# Designing a minibinder against a Streptomyces allene oxide cyclase barrel-like domain

The target is an allene oxide cyclase barrel-like domain-containing protein from Streptomyces.

Target sequence: MRPTEIPSRLTAAGAAAIVLTVPIGASQAHAADTHKAECMTISFIEQLVTTETKDAAPVGPSVGDVVITEDAVLDDQRNRIGTNDIKGIIIKKDAETGELYSFSASEYTLDDGTIHVAGLVNLTQLAAGKEQKLPAYGTGGRYAGKVGELTWTLVSETESLNSIALCD

Starting binder, the first template: NSSDSEEAEAELREFLRDYLEEVREDFGADVLTDEQIEDFVDDFVDMFLGTFDRRRYLEVFLEVNGDLFEDVFGDDVDFLFDLERRL

Every structure here is a computed model of the complex, so the binding outcomes are predictions, not measurements.

## Helices 2 and 3 against the target's strands

The first mutant is D43Y/V72F. Binder D43 forms a salt bridge with target K87 and touches A105, while binder V72 rests on target I91, K92 and Y101. The pair is predicted to be damaging, and the template stays. Y43 keeps only the contact with target A105, and F72 reaches target L120 but loses a backbone hydrogen bond to K92. Either lost polar interaction could be responsible.

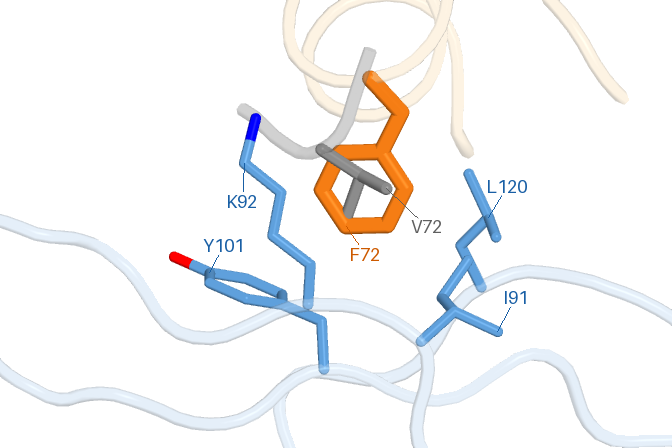
V72F beside target I91, K92, Y101 and L120, with the old side chain gray, the new one orange and target residues blue. Each close-up shows one of several predicted models, with close polar atoms joined by dashes; the text goes by what most predictions agree on, which may be fewer bonds.

D46Q neutralizes a helix 2 residue that has no steady contact with the target. It is predicted to be tolerated, with no real change, and is not kept. The glutamine only grazes target Y137, probably too lightly to matter.

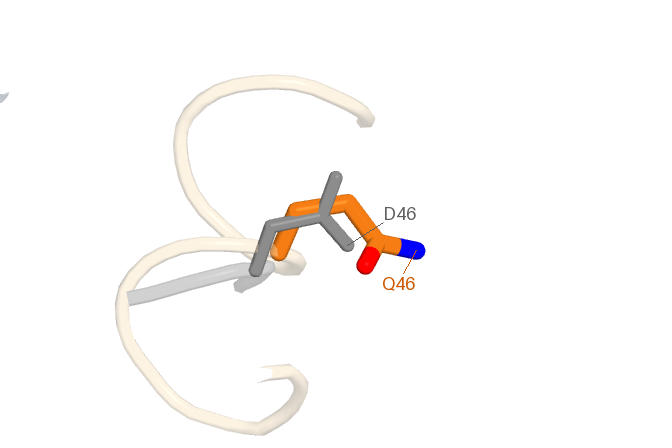
D46Q, with no target residue near enough to be drawn.

The same edit returns in D46Q/L49N/V64T. Binder L49, like D46, has no steady partner, whereas V64 on helix 3 lies against target K133, L134 and E149. This combination is computed to be favorable and becomes the template. Q46 now meets target H116, N49 stays free, and T64 keeps the valine's neighbors. A hydroxyl may suit that partly charged patch, but no single edit can take the credit.

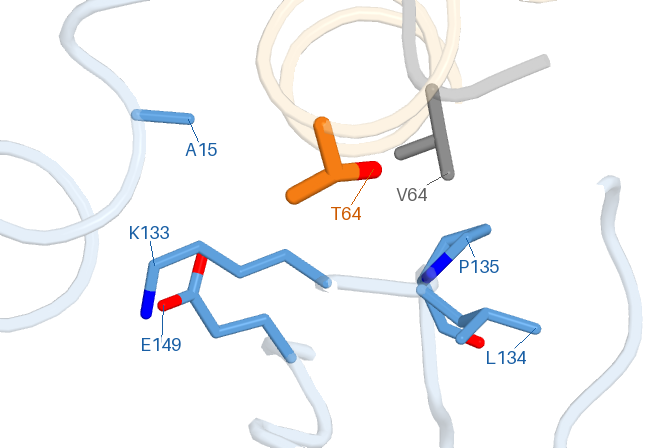
V64T among target K133, L134, P135 and E149.

F52K/E63D/N65F alters a loop and helix 3. Binder F52 touches target Y137, G145 and V147, and E63 has no lasting contact. Binder N65 sits on target G119, L120 and P135 and hydrogen-bonds to the backbone of L120 and K133. The mutant is predicted to be severely damaging and is dropped. It cannot be placed reliably on the target, so its contacts are unknown, though a phenyl ring could not make the asparagine's hydrogen bonds.

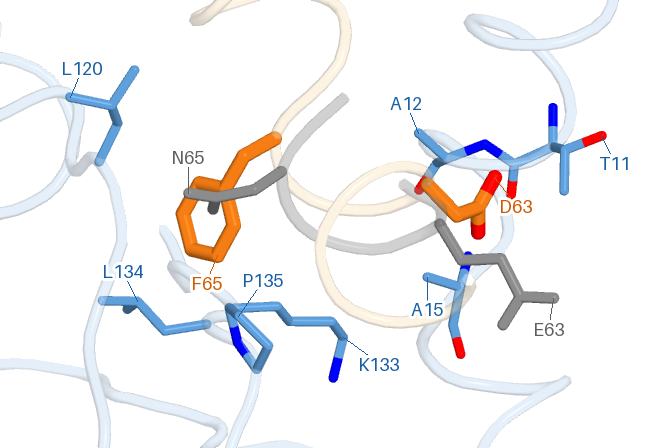
N65F and E63D laid onto the template's pose, with target L120, K133, L134 and P135.

In T51Q/N65V, the same asparagine changes along with loop residue T51, which only brushes target G145. The result is computed to be strongly unfavorable, leaving the template unchanged. Again no trustworthy placement emerges. Valine also lacks side-chain hydrogen bonding, so suspicion falls on position 65, although T51Q may contribute.

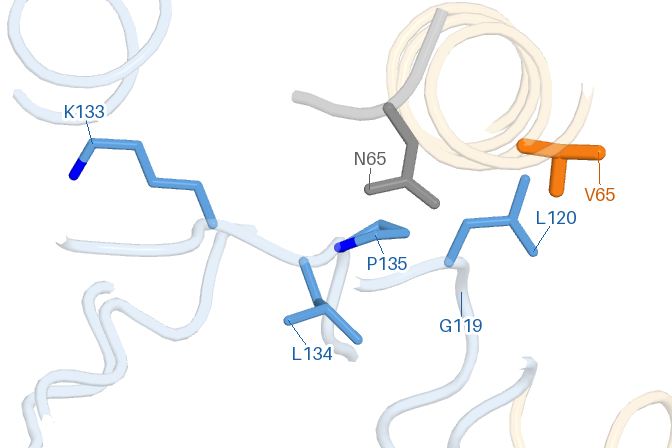
N65V superimposed on the template's pose, near target G119, L120, K133 and P135.

D43T/E70L replaces the binder aspartate that pairs with target K87 and touches A105 and H116, plus a helix 3 glutamate with no steady contact. These edits are predicted to be damaging and are discarded. T43 hydrogen-bonds to target K87, and L70 finds no partner. Both substitutions at 43 give up the salt bridge, suggesting that the charge is useful even with target E107 nearby.

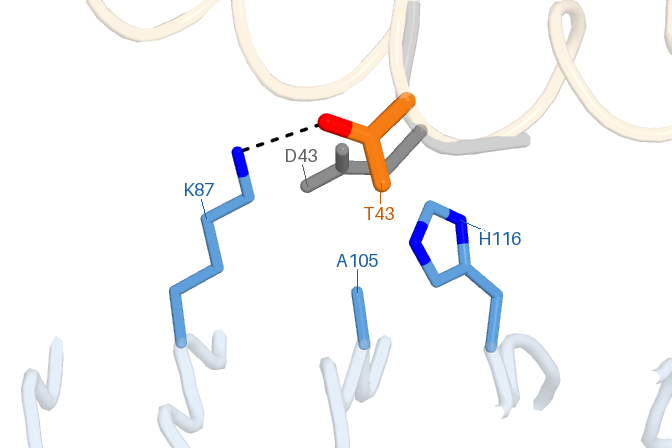
D43T with target K87, A105 and H116.

## Helix 3 and the target's C-terminus

R56V shortens a binder arginine that lies on target V147 and D168 and hydrogen-bonds to the backbone of C167 and D168. The edit is predicted to be tolerated, with little effect, and the template keeps R56. Valine retains only the contact with target V147, so the bonds to the chain's end seem to add little.

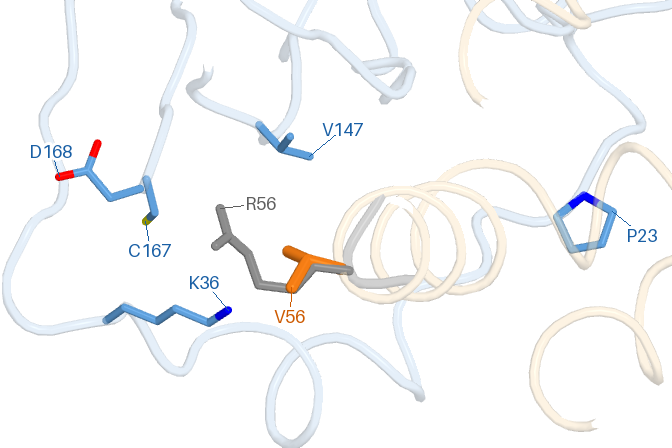
R56V near target V147, C167 and D168.

M47W/R56W/N65E changes that arginine, the binder methionine lying on target Y137, and the asparagine bonded to target L120 and K133. Computed to be highly unfavorable, it is set aside. The model offers no dependable arrangement to inspect. The tryptophans may crowd the interface, or the glutamate, which cannot normally donate a hydrogen bond, may be a poor partner for the target backbone.

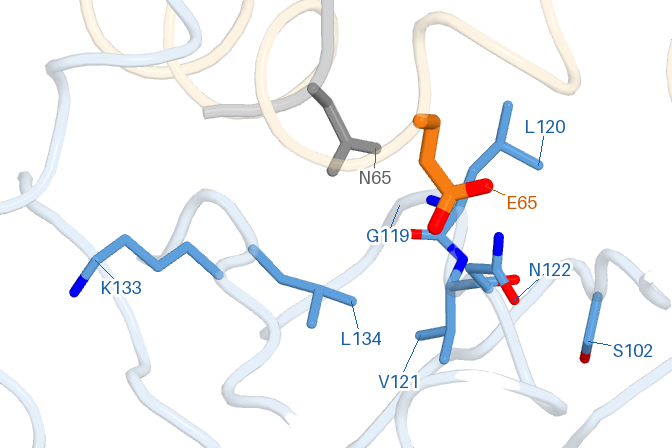
N65E laid onto the template's pose, amid target G119, L120, V121 and K133.

## The hydrophobic surface from target I89 to L120

F40Y adds a hydroxyl to the helix 2 ring that rests on target I89. This single edit is predicted to be very damaging, so F40 stays. The tyrosine touches target K87, G88 and I89 and hydrogen-bonds to the G88 backbone, but contacts elsewhere disappear, including binder L20 with target I89. The new bond probably fails to repay the cost of burying a hydroxyl and disturbing the packing.

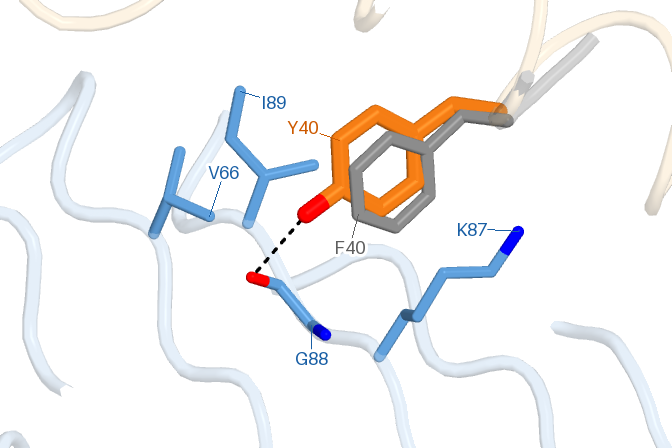
F40Y against target V66, K87, G88 and I89.

Next comes Y19M/F81R. On helix 1, Y19 leans on target I91 and hydrogen-bonds to its backbone; F81 on helix 4 makes no steady target contact. The mutant is computed to be unfavorable and goes no further. M19 touches target F103 instead, and R81 remains unengaged. The lost hydrogen bond is a plausible cause, though F81R could affect the binder's own fold.

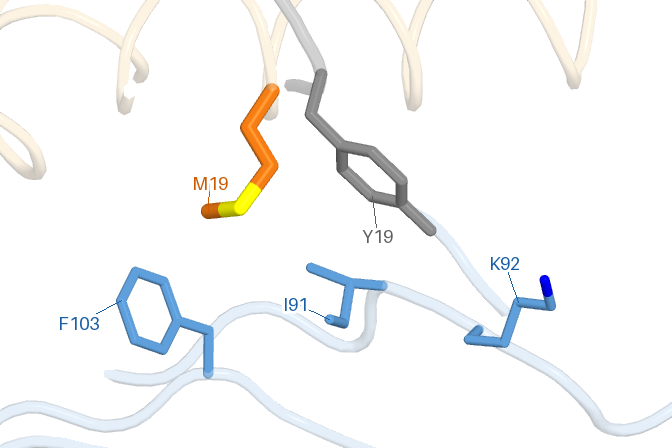
Y19M with target I91, K92 and F103.

F27M/V72L edits a helix 1 contact with target V63 and the valine now lying on target K92, Y101 and L120. It is predicted to be severely damaging, and the template holds. Both new residues keep those partners, and M27 adds target G64. Some contacts shift elsewhere, but they do not readily explain so large a loss.

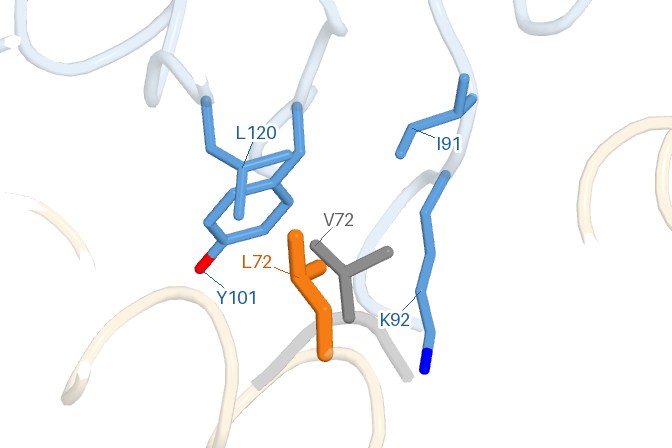
V72L beside target I91, K92, Y101 and L120.

With F61W/N65D, the binder ring on target P135 grows, and the amide bonded to target L120 and K133 becomes an acid. The pair is computed to be strongly unfavorable and is not adopted. W61 still touches target P135, while D65 keeps the bond to L120 but loses the one to K133. Aspartate has nearly asparagine's shape, which points to a need for a neutral hydrogen-bond donor, though the tryptophan may share the blame.

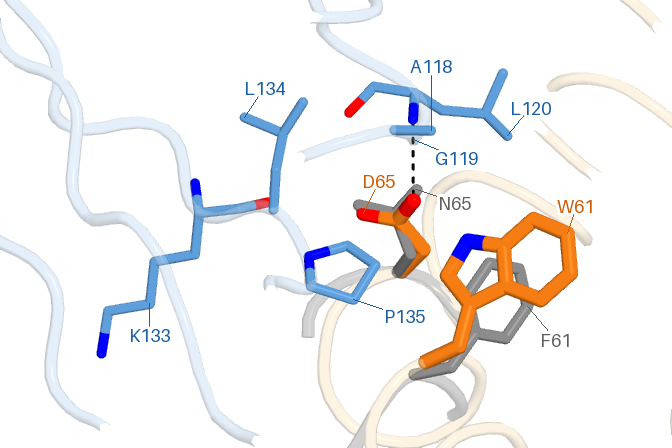
N65D and F61W with target G119, L120, K133 and P135.

L68G removes a helix 3 side chain that covers target Y101 and L120. The edit is predicted to be highly damaging, and leucine is retained. Glycine scarcely reaches target L120, and binder V72 loses its backbone bond to target K92. Lost hydrophobic packing and a more flexible helix probably both contribute.

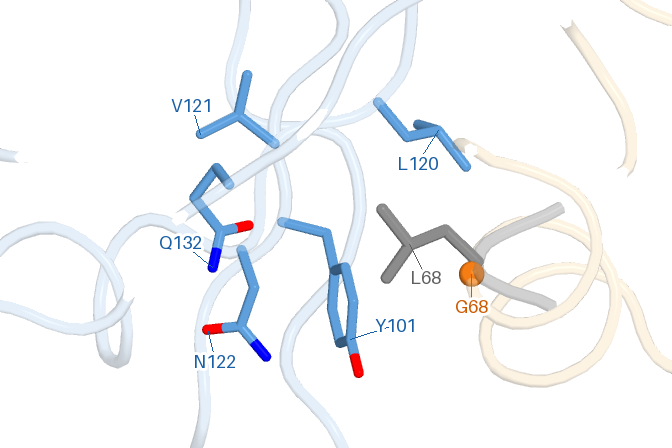
L68G near target Y101, L120, V121 and N122.

L20M changes the helix 1 leucine that contacts target I89 and F103. It is predicted to be advantageous and enters the template. M20 lies on target I91 and the binder shifts, bringing its F40 onto target I91 and its M47 onto target F103 while some other contacts lapse. The flexible, unbranched side chain may let the helices settle more comfortably on the strands.

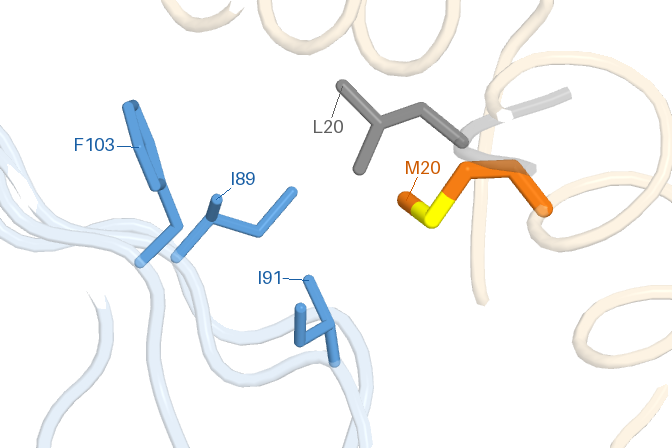
L20M with target I89, I91 and F103.

## Polar contacts on helices 2 and 3

Q36D/N65Q combines an edit at a helix 2 glutamine that skims target K54, G64 and V66 with one at the asparagine bonded to target L120 and K133. The mutant is computed to be favorable, and both edits are carried forward. D36 forms a salt bridge with target K54 and rests on V66. Q65 preserves both backbone bonds and lies against target G119, L120 and P135. Unlike the other replacements at 65, it remains an amide, which likely explains why it fits; the gain itself could come from either edit.

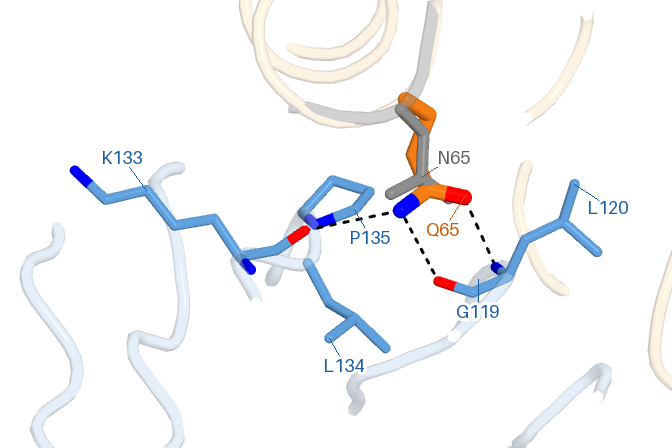
N65Q among target G119, L120, K133, L134 and P135.

## The whole interface

The best design carries L20M/Q36D/D46Q/L49N/V64T/N65Q and is computed to be far more favorable than the start, with a confidently modeled interface.

Final sequence: NSSDSEEAEAELREFLRDYMEEVREDFGADVLTDEDIEDFVDDFVQMFNGTFDRRRYLEVFLETQGDLFEDVFGDDVDFLFDLERRL

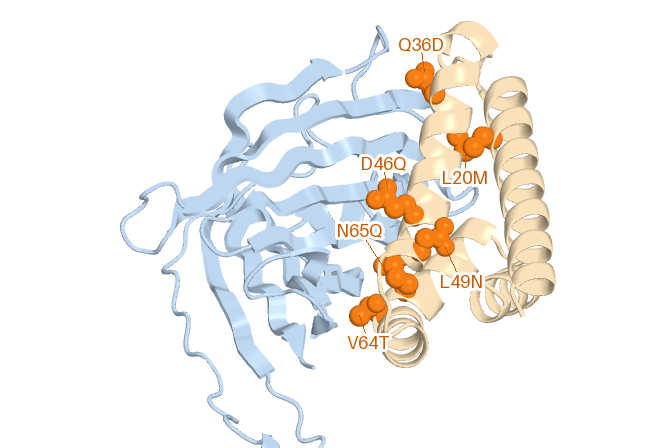
The final complex, with the target pale blue, the binder pale orange and side chains that differ from the start as orange spheres.

The predictions favor a binder that covers target I89, I91, Y101, F103 and L120 with hydrophobic side chains. Single edits give the firmest evidence: methionine over leucine at binder position 20, phenylalanine over tyrosine at 40, and leucine over glycine at 68.

Combined edits suggest the polar preferences. These are a neutral amide at binder position 65 for the backbone of target L120 and K133, tyrosine at 19 for the backbone of target I91, and aspartates at 36 and 43 for target K54 and K87. Threonine is compatible with binder position 64, and 56 accepts valine as well as arginine.

The models argue against adding a hydroxyl at binder position 40 or stripping the side chain from 68. Less directly, they also disfavor acidic or nonpolar residues at 65, losing the charge at 43, and enlarging the valine at 72.